Scientist: The target is CyaY, an iron-sulfur cluster assembly protein. The site lies mostly across its beta strands and takes in some adjoining loops.

The target sequence is: MTESEFLQLSDDIFDRIEQAIDEHGLDADTLRQGNVLEIEFDSGDKVIVNRHAVNQEMWIAAKSGGYHFSRRGEAWIASRDGAEFYATLAEAIRAGSGEAFDFAG

The starting design, a helical minibinder of 90 residues, is: SKHLTPAGQIERAKKALRAMQYVFNFIISYIKEQPKALTEAEAKEIDASAKTMGNAYFNSISPKQQKKNLPHLEAFLSELRKAIAEKRSQ

Here is the predicted structure of the unmutated complex.
Amino acid sequence: MTESEFLQLSDDIFDRIEQAIDEHGLDADTLRQGNVLEIEFDSGDKVIVNRHAVNQEMWIAAKSGGYHFSRRGEAWIASRDGAEFYATLAEAIRAGSGEAFDFAG
Amino acid sequence: SKHLTPAGQIERAKKALRAMQYVFNFIISYIKEQPKALTEAEAKEIDASAKTMGNAYFNSISPKQQKKNLPHLEAFLSELRKAIAEKRSQ
Repeated sequence: MTESEFLQLSDDIFDRIEQAIDEHGLDADTLRQGNVLEIEFDSGDKVIVNRHAVNQEMWIAAKSGGYHFSRRGEAWIASRDGAEFYATLAEAIRAGSGEAFDFAG
Repeated sequence: SKHLTPAGQIERAKKALRAMQYVFNFIISYIKEQPKALTEAEAKEIDASAKTMGNAYFNSISPKQQKKNLPHLEAFLSELRKAIAEKRSQ
């Protein structure tokens, strides 16, 4: 995958996250700064999504720990345990917000 | 209350520093897991990400607490840079 293709795919990921949070009416603020999307909850807790163009990975940092994902077909999969990116992120967002949330729809 | 007392500011700072510790430990573990020595490009991108993520938490605390806790952020970055240097020499 080219760097340009990775940046486009990761931009689409950031857009999808921002849209899903907004559509759920979640009490969370998003802030995009270059390669990083911050999700801040009203508690002050954060989930951070980071993209790495050199390694072509997506990272999640949450109070539960850190996770990294590579593209496998059309999914983003953790090489460590096979977890899927959006499922992992949804769990982190539910834990941070205390509210129901998913990327289905 | 919308305003944090001095004790509340300290408690928020402790929470942010704990979160930074978890993030930096994750990045250090990621570095050690790489099957090959890091290239210069990989090392630079990891360092930039660590600074960005560390600053995200650090900027969430009060200016007074930022001034007091800057050495902790510097220590986290120093440990990360040691891990990068070690992985580059493999």

How do they meet?

Colleague: Binder helix 1 lies against target W59 and H68, while helix 2 runs from target V54 toward E38 and K46. All structures and binding outcomes here are computed predictions, not measurements. Each step mutates the best design so far, the reference, and is judged against it.

Scientist: What does E45K do in binder helix 2?

Colleague: Predicted binding is far weaker. The glutamate rests against target H52, A53 and V54 and hydrogen bonds to the backbone of the latter two. A lysine side chain cannot accept such bonds, which may be the trouble, though the mutant has no reliable placement to inspect. E45 stays.

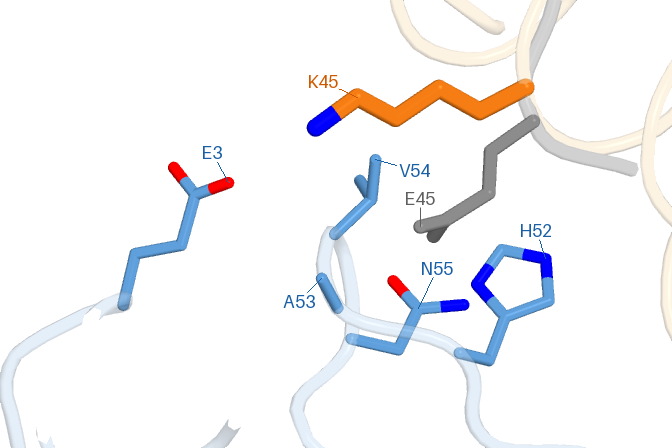
Binder E45K near target H52, A53 and V54, with the old side chain gray, the new one orange and target residues blue. Here and below, any dashes link polar atoms that lie close in one sampled model; a bond that most other predictions lack is treated as absent in the text.

Scientist: And Y30F, in binder helix 1?

Colleague: It is expected to hurt badly, so Y30 stays. Tyrosine hydrogen bonds to target N55 and E57 and lies against E57, W59 and H68. With phenylalanine, the binder's position becomes uncertain. Only the hydroxyl is removed, which suggests that its hydrogen bonds matter greatly.

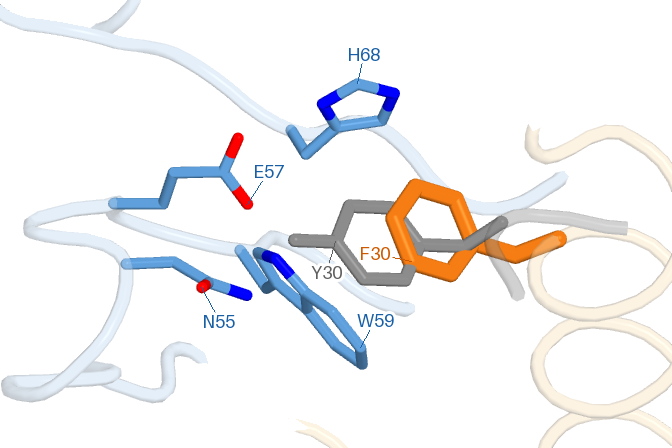
Binder Y30F beside target N55, E57, W59 and H68.

Scientist: What about E33D, further along that helix?

Colleague: Predicted binding is essentially unchanged. Glutamate forms a salt bridge with target R80, which the shorter aspartate scarcely reaches. That bridge seems to contribute little, and the reference keeps E33.

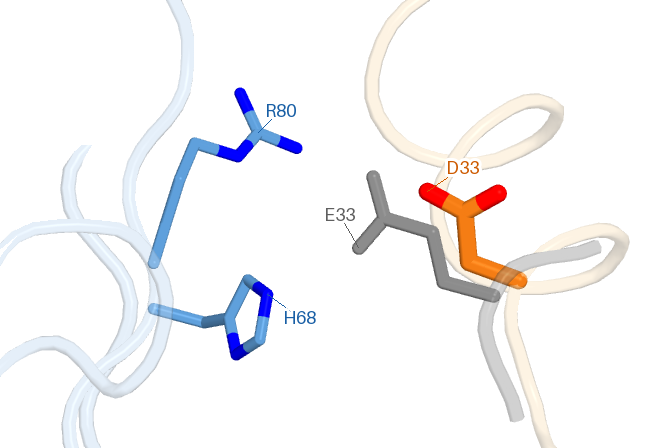
Binder E33D with target H68 and R80.

Scientist: How does the binder fare with Y30N?

Colleague: Its predicted binding is greatly reduced, and the mutation is dropped. No trustworthy arrangement of the complex emerges. Asparagine can hydrogen bond, but is probably too short to reach target N55 and E57 as tyrosine does, and it has no ring to lay against W59 and H68.

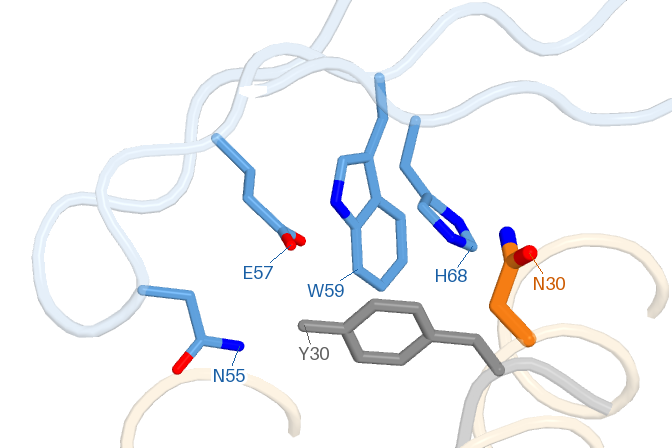
Binder Y30N among target N55, E57, W59 and H68.

Scientist: What happens with A56M in binder helix 2?

Colleague: Predicted binding is improved, making this the reference. Alanine touches target E38, and its backbone hydrogen bonds to target K46. Methionine keeps the E38 contact and extends to target Q33 and V36. Covering more of the strands plausibly outweighs losing both that hydrogen bond and the contact between binder M53 and target N50.

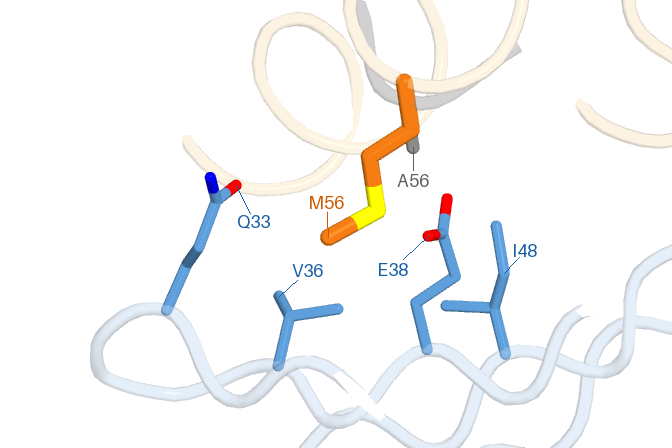
Binder A56M with target Q33, V36, E38 and I48.

Scientist: Suppose the binder takes Y22S in helix 1 together with S49N in helix 2.

Colleague: The pair is expected to help, and both enter the reference. Binder Y22 only grazes target K63, and serine has no lasting contact. At binder position 49, serine hydrogen bonds to target N50 and H52, whereas asparagine bonds to H52 and the R51 backbone and rests against H52. Binder M53 also regains target N50. Asparagine's longer reach may explain the gain, but this step cannot separate the mutations.

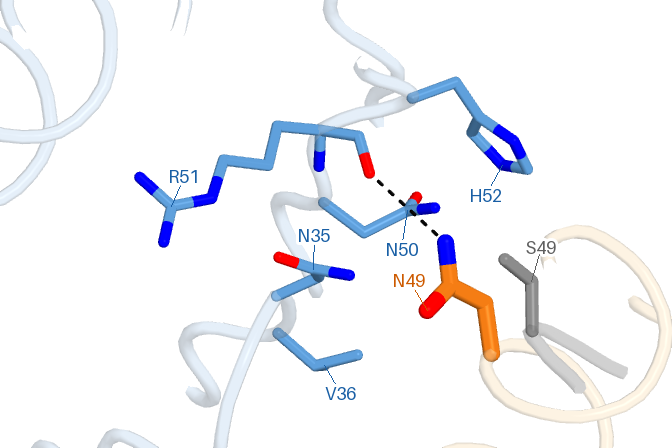
Binder S49N near target N35, N50, R51 and H52.

Scientist: What of L80I, in binder helix 3?

Colleague: Predicted binding is weaker, so L80 remains. Neither side chain holds a contact with the target, leaving the result unexplained by the interface. Isoleucine, branched close to the backbone, might suit the binder's own helix less well.

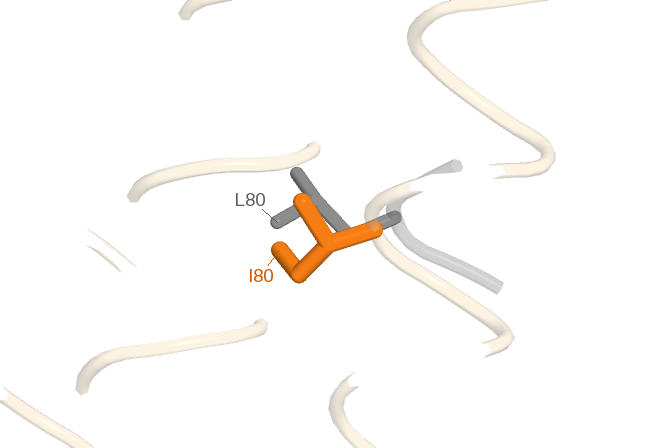
Binder L80I, with no target residue close enough to be drawn.

Scientist: And reversing a charge in binder helix 1, with R18E?

Colleague: That leaves predicted binding about level, and R18 stays. Neither residue steadily engages the target. A salt bridge between binder K15 and target D45 disappears, apparently at little cost.

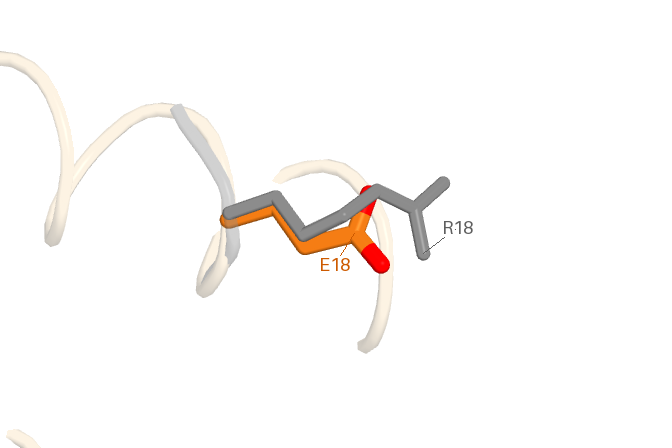
Binder R18E, with no target residue near enough to show.

Scientist: What comes of Y57L in binder helix 2?

Colleague: Predicted binding is stronger, and L57 is carried forward. Both side chains lie against target K46 and I48. Elsewhere, binder M56 gains target L31, while binder R12 comes near the similarly charged target K46. The smaller leucine may let the helix settle more snugly, though its own contacts offer no clear explanation.

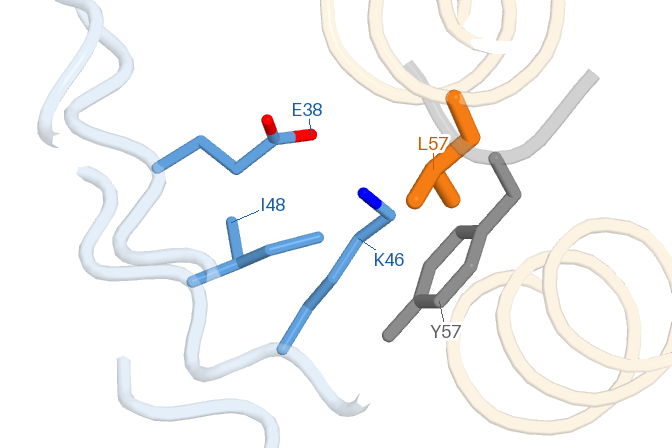
Binder Y57L beside target E38, K46 and I48.

Scientist: How about R12K in binder helix 1, combined with M56Y in helix 2?

Colleague: Together they sharply reduce predicted binding, and neither is kept. Arginine, although near target K46, forms a salt bridge with target E40, whereas lysine finds no stable partner. Tyrosine retains methionine's contacts with target L31, Q33 and V36, adds E38 and hydrogen bonds to Q33. The lost bridge, the bulkier ring or both could be responsible.

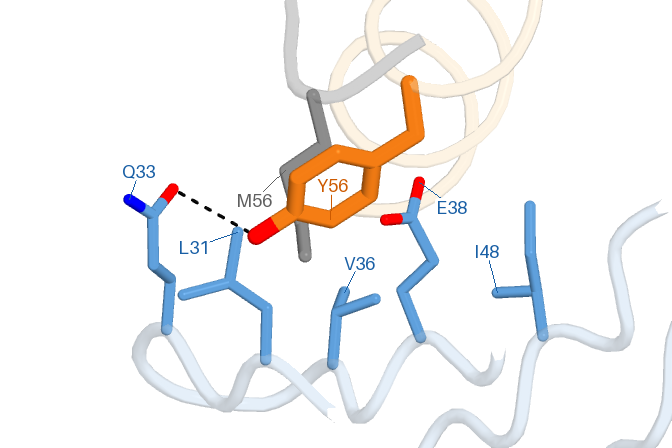
Binder M56Y against target L31, Q33, V36 and E38.

Scientist: What if N49S alone returns that binder position to serine?

Colleague: Predicted binding is much weaker, so N49 stays. In the current reference, asparagine hydrogen bonds to target N35 and the R51 backbone and nestles against N35, N50 and H52. Serine offers just a hydrogen bond to N50. This isolates position 49 and supports the idea that asparagine drives the earlier paired gain.

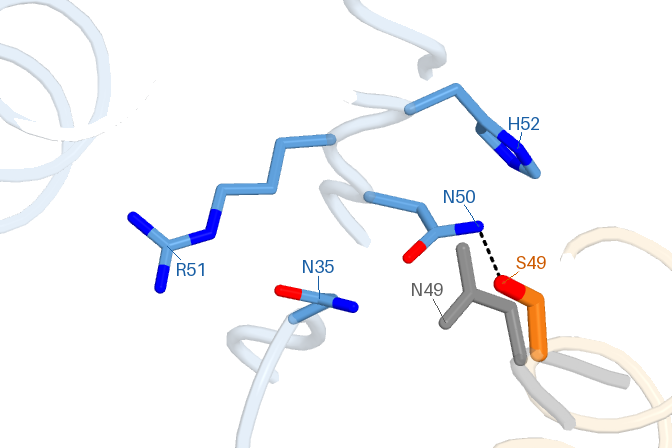
Binder N49S with target N35, N50, R51 and H52.

Scientist: How does binder Y30N behave in this reference?

Colleague: Again it is expected to hurt severely, and Y30 is retained. This time the contacts can be read: asparagine touches target W59 but loses the hydrogen bonds to N55 and E57 and the packing against E57 and H68. With the phenylalanine result, this suggests the site needs both ring and hydroxyl.

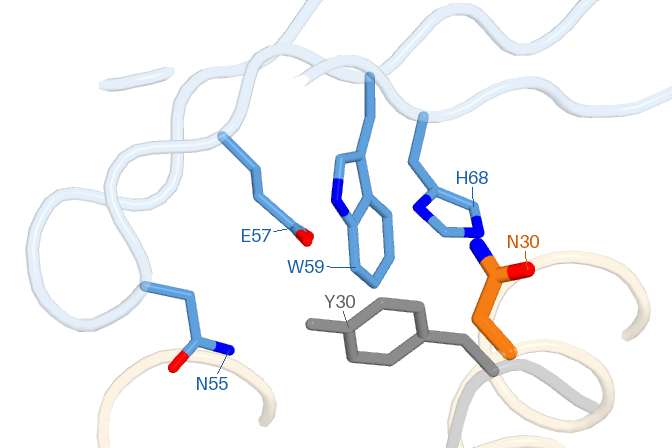
Binder Y30N near target N55, E57, W59 and H68.

Scientist: And E42Q with N49S, both in binder helix 2?

Colleague: Predicted binding falls steeply, so the reference stands. Glutamine preserves glutamate's hydrogen bond to target N55 but not its packing against V54 and N55. Serine again trades asparagine's network for a bond to target N50. Binder E45 also loses target A53, and binder M53 loses target N50. Since N49S alone is so costly, the share due to E42Q is unclear.

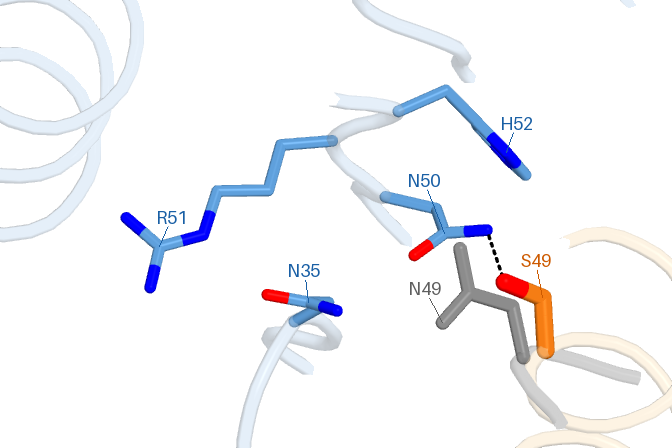
Binder N49S beside target N35, N50, R51 and H52.

Scientist: What does K15D do in binder helix 1?

Colleague: It reduces predicted binding and is set aside. Lysine hydrogen bonds to the backbone of target S43 and leans on G44, while aspartate keeps neither contact. It is probably too short, and its negative charge may be unwelcome near target D45.

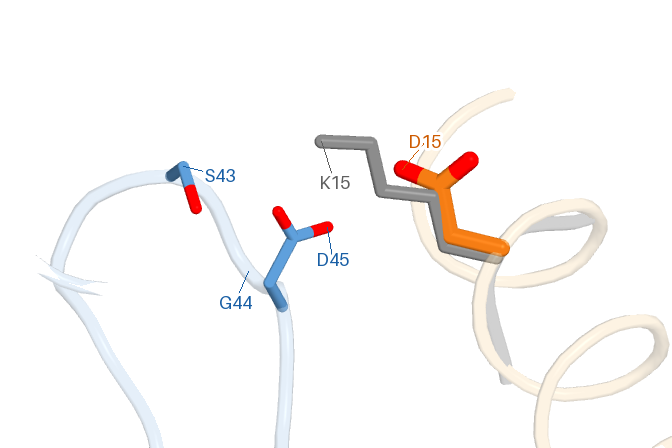
Binder K15D with target S43, G44 and D45.

Scientist: Take R18E and S22Y together, in the same helix.

Colleague: Predicted binding is improved, and both join the reference. Neither old residue has a persistent target contact. Tyrosine now hydrogen bonds to the backbone of target K46 and lies along A61, A62 and K63, while glutamate sits near the like-charged target D45. Binder A19 and V23 gain target K46 and I48, respectively. Binder K15 loses its bond to target S43 and approaches the positive target K63. Tyrosine is the likelier contributor, since R18E alone is neutral in an earlier reference. It only grazes the target in the earlier design, so its value seems to depend on its surroundings.

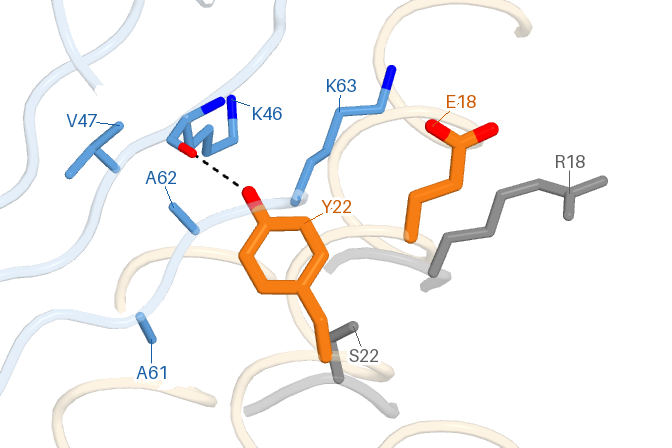
Binder S22Y and R18E with target K46, A61, A62 and K63.

Scientist: What follows from K15L plus Y22Q in the binder?

Colleague: That combination is expected to hurt, so K15 and Y22 remain. Leucine still touches target G44 and removes the like charge near K63, but gives up the salt bridge that lysine makes here with D45. Glutamine merely brushes target A62 and K63, without the bond to the K46 backbone. Binder A19 and V23 lose their contacts, and binder E18 is no longer close to target D45. Helix 1 appears less well seated, though either mutation could be the cause.

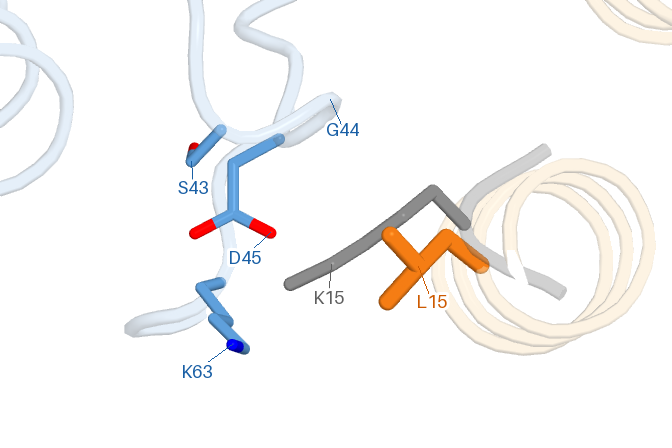
Binder K15L near target S43, G44, D45 and K63.

Scientist: And binder M56Y by itself?

Colleague: Predicted binding is weaker, and M56 is kept. Tyrosine holds on to target L31 and Q33 and adds packing and a hydrogen bond at E38, but both it and binder T52 lose target V36. Flexible methionine may fit this surface better than a rigid ring. The larger drop when R12K accompanies it hints that binder R12 matters too, although the references differ.

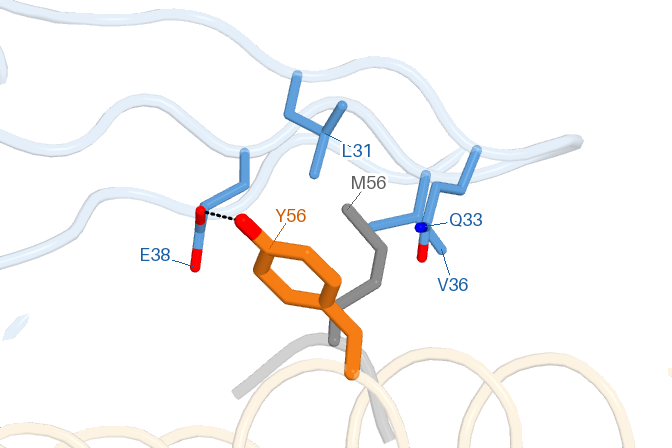
Binder M56Y with target L31, Q33, V36 and E38.

Scientist: What about A16T in binder helix 1?

Colleague: There is no real change in predicted binding, so A16 stays. Alanine and threonine both just skim target K46. Binder F26 picks up a contact with target A61, without evident benefit.

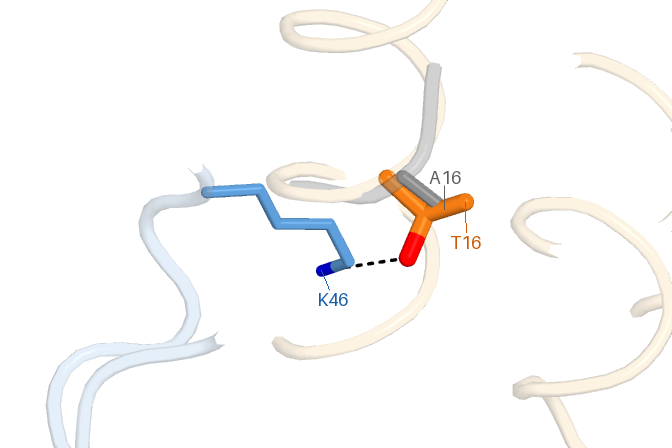
Binder A16T beside target K46.

Scientist: Which design comes out best overall?

Colleague: The one carrying R18E, S49N, A56M and Y57L, with position 22 back at its starting tyrosine. Its predicted binding is far stronger than that of the start, and its interface is modelled with confidence.

Its sequence is: SKHLTPAGQIERAKKALEAMQYVFNFIISYIKEQPKALTEAEAKEIDANAKTMGNMLFNSISPKQQKKNLPHLEAFLSELRKAIAEKRSQ

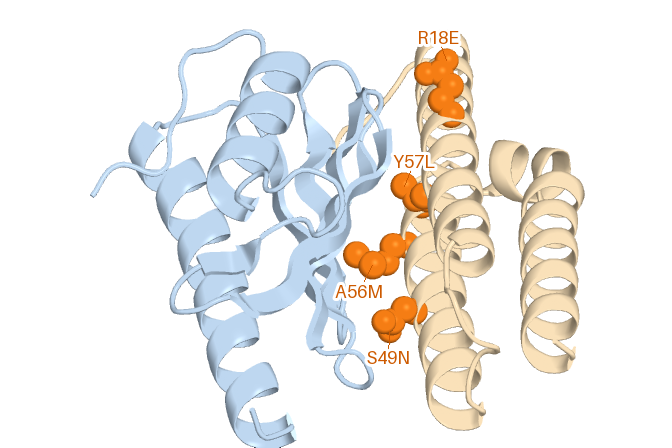
The whole final complex, with the target pale blue, the binder pale orange and side chains that differ from the start as orange spheres.

Scientist: So what does this target want from a binder?

Colleague: The predictions most strongly favor polar groups with the reach to meet their partners. Binder Y30 sets its ring against target W59 and H68 and bonds to N55 and E57. Binder E45 bonds to the backbone of target A53 and V54, and binder N49 links target N35, H52 and the R51 backbone.

They also favor nonaromatic, hydrophobic side chains over the strands, with binder M56 on target L31, Q33 and V36, and binder L57 on target K46. In helix 1, lysine is preferred to aspartate at position 15. Paired mutations give less direct support to binder Y22 along target A61 to K63, and to binder R12 opposite target E40.

On the binder, the predictions argue against reversing the charge at 45 or 15, removing the hydroxyl or ring at 30, shortening 49 to serine, placing tyrosine at 56, or putting isoleucine at 80, away from the interface. Positions 16, 18 and 33 appear tolerant of the substitutions tried.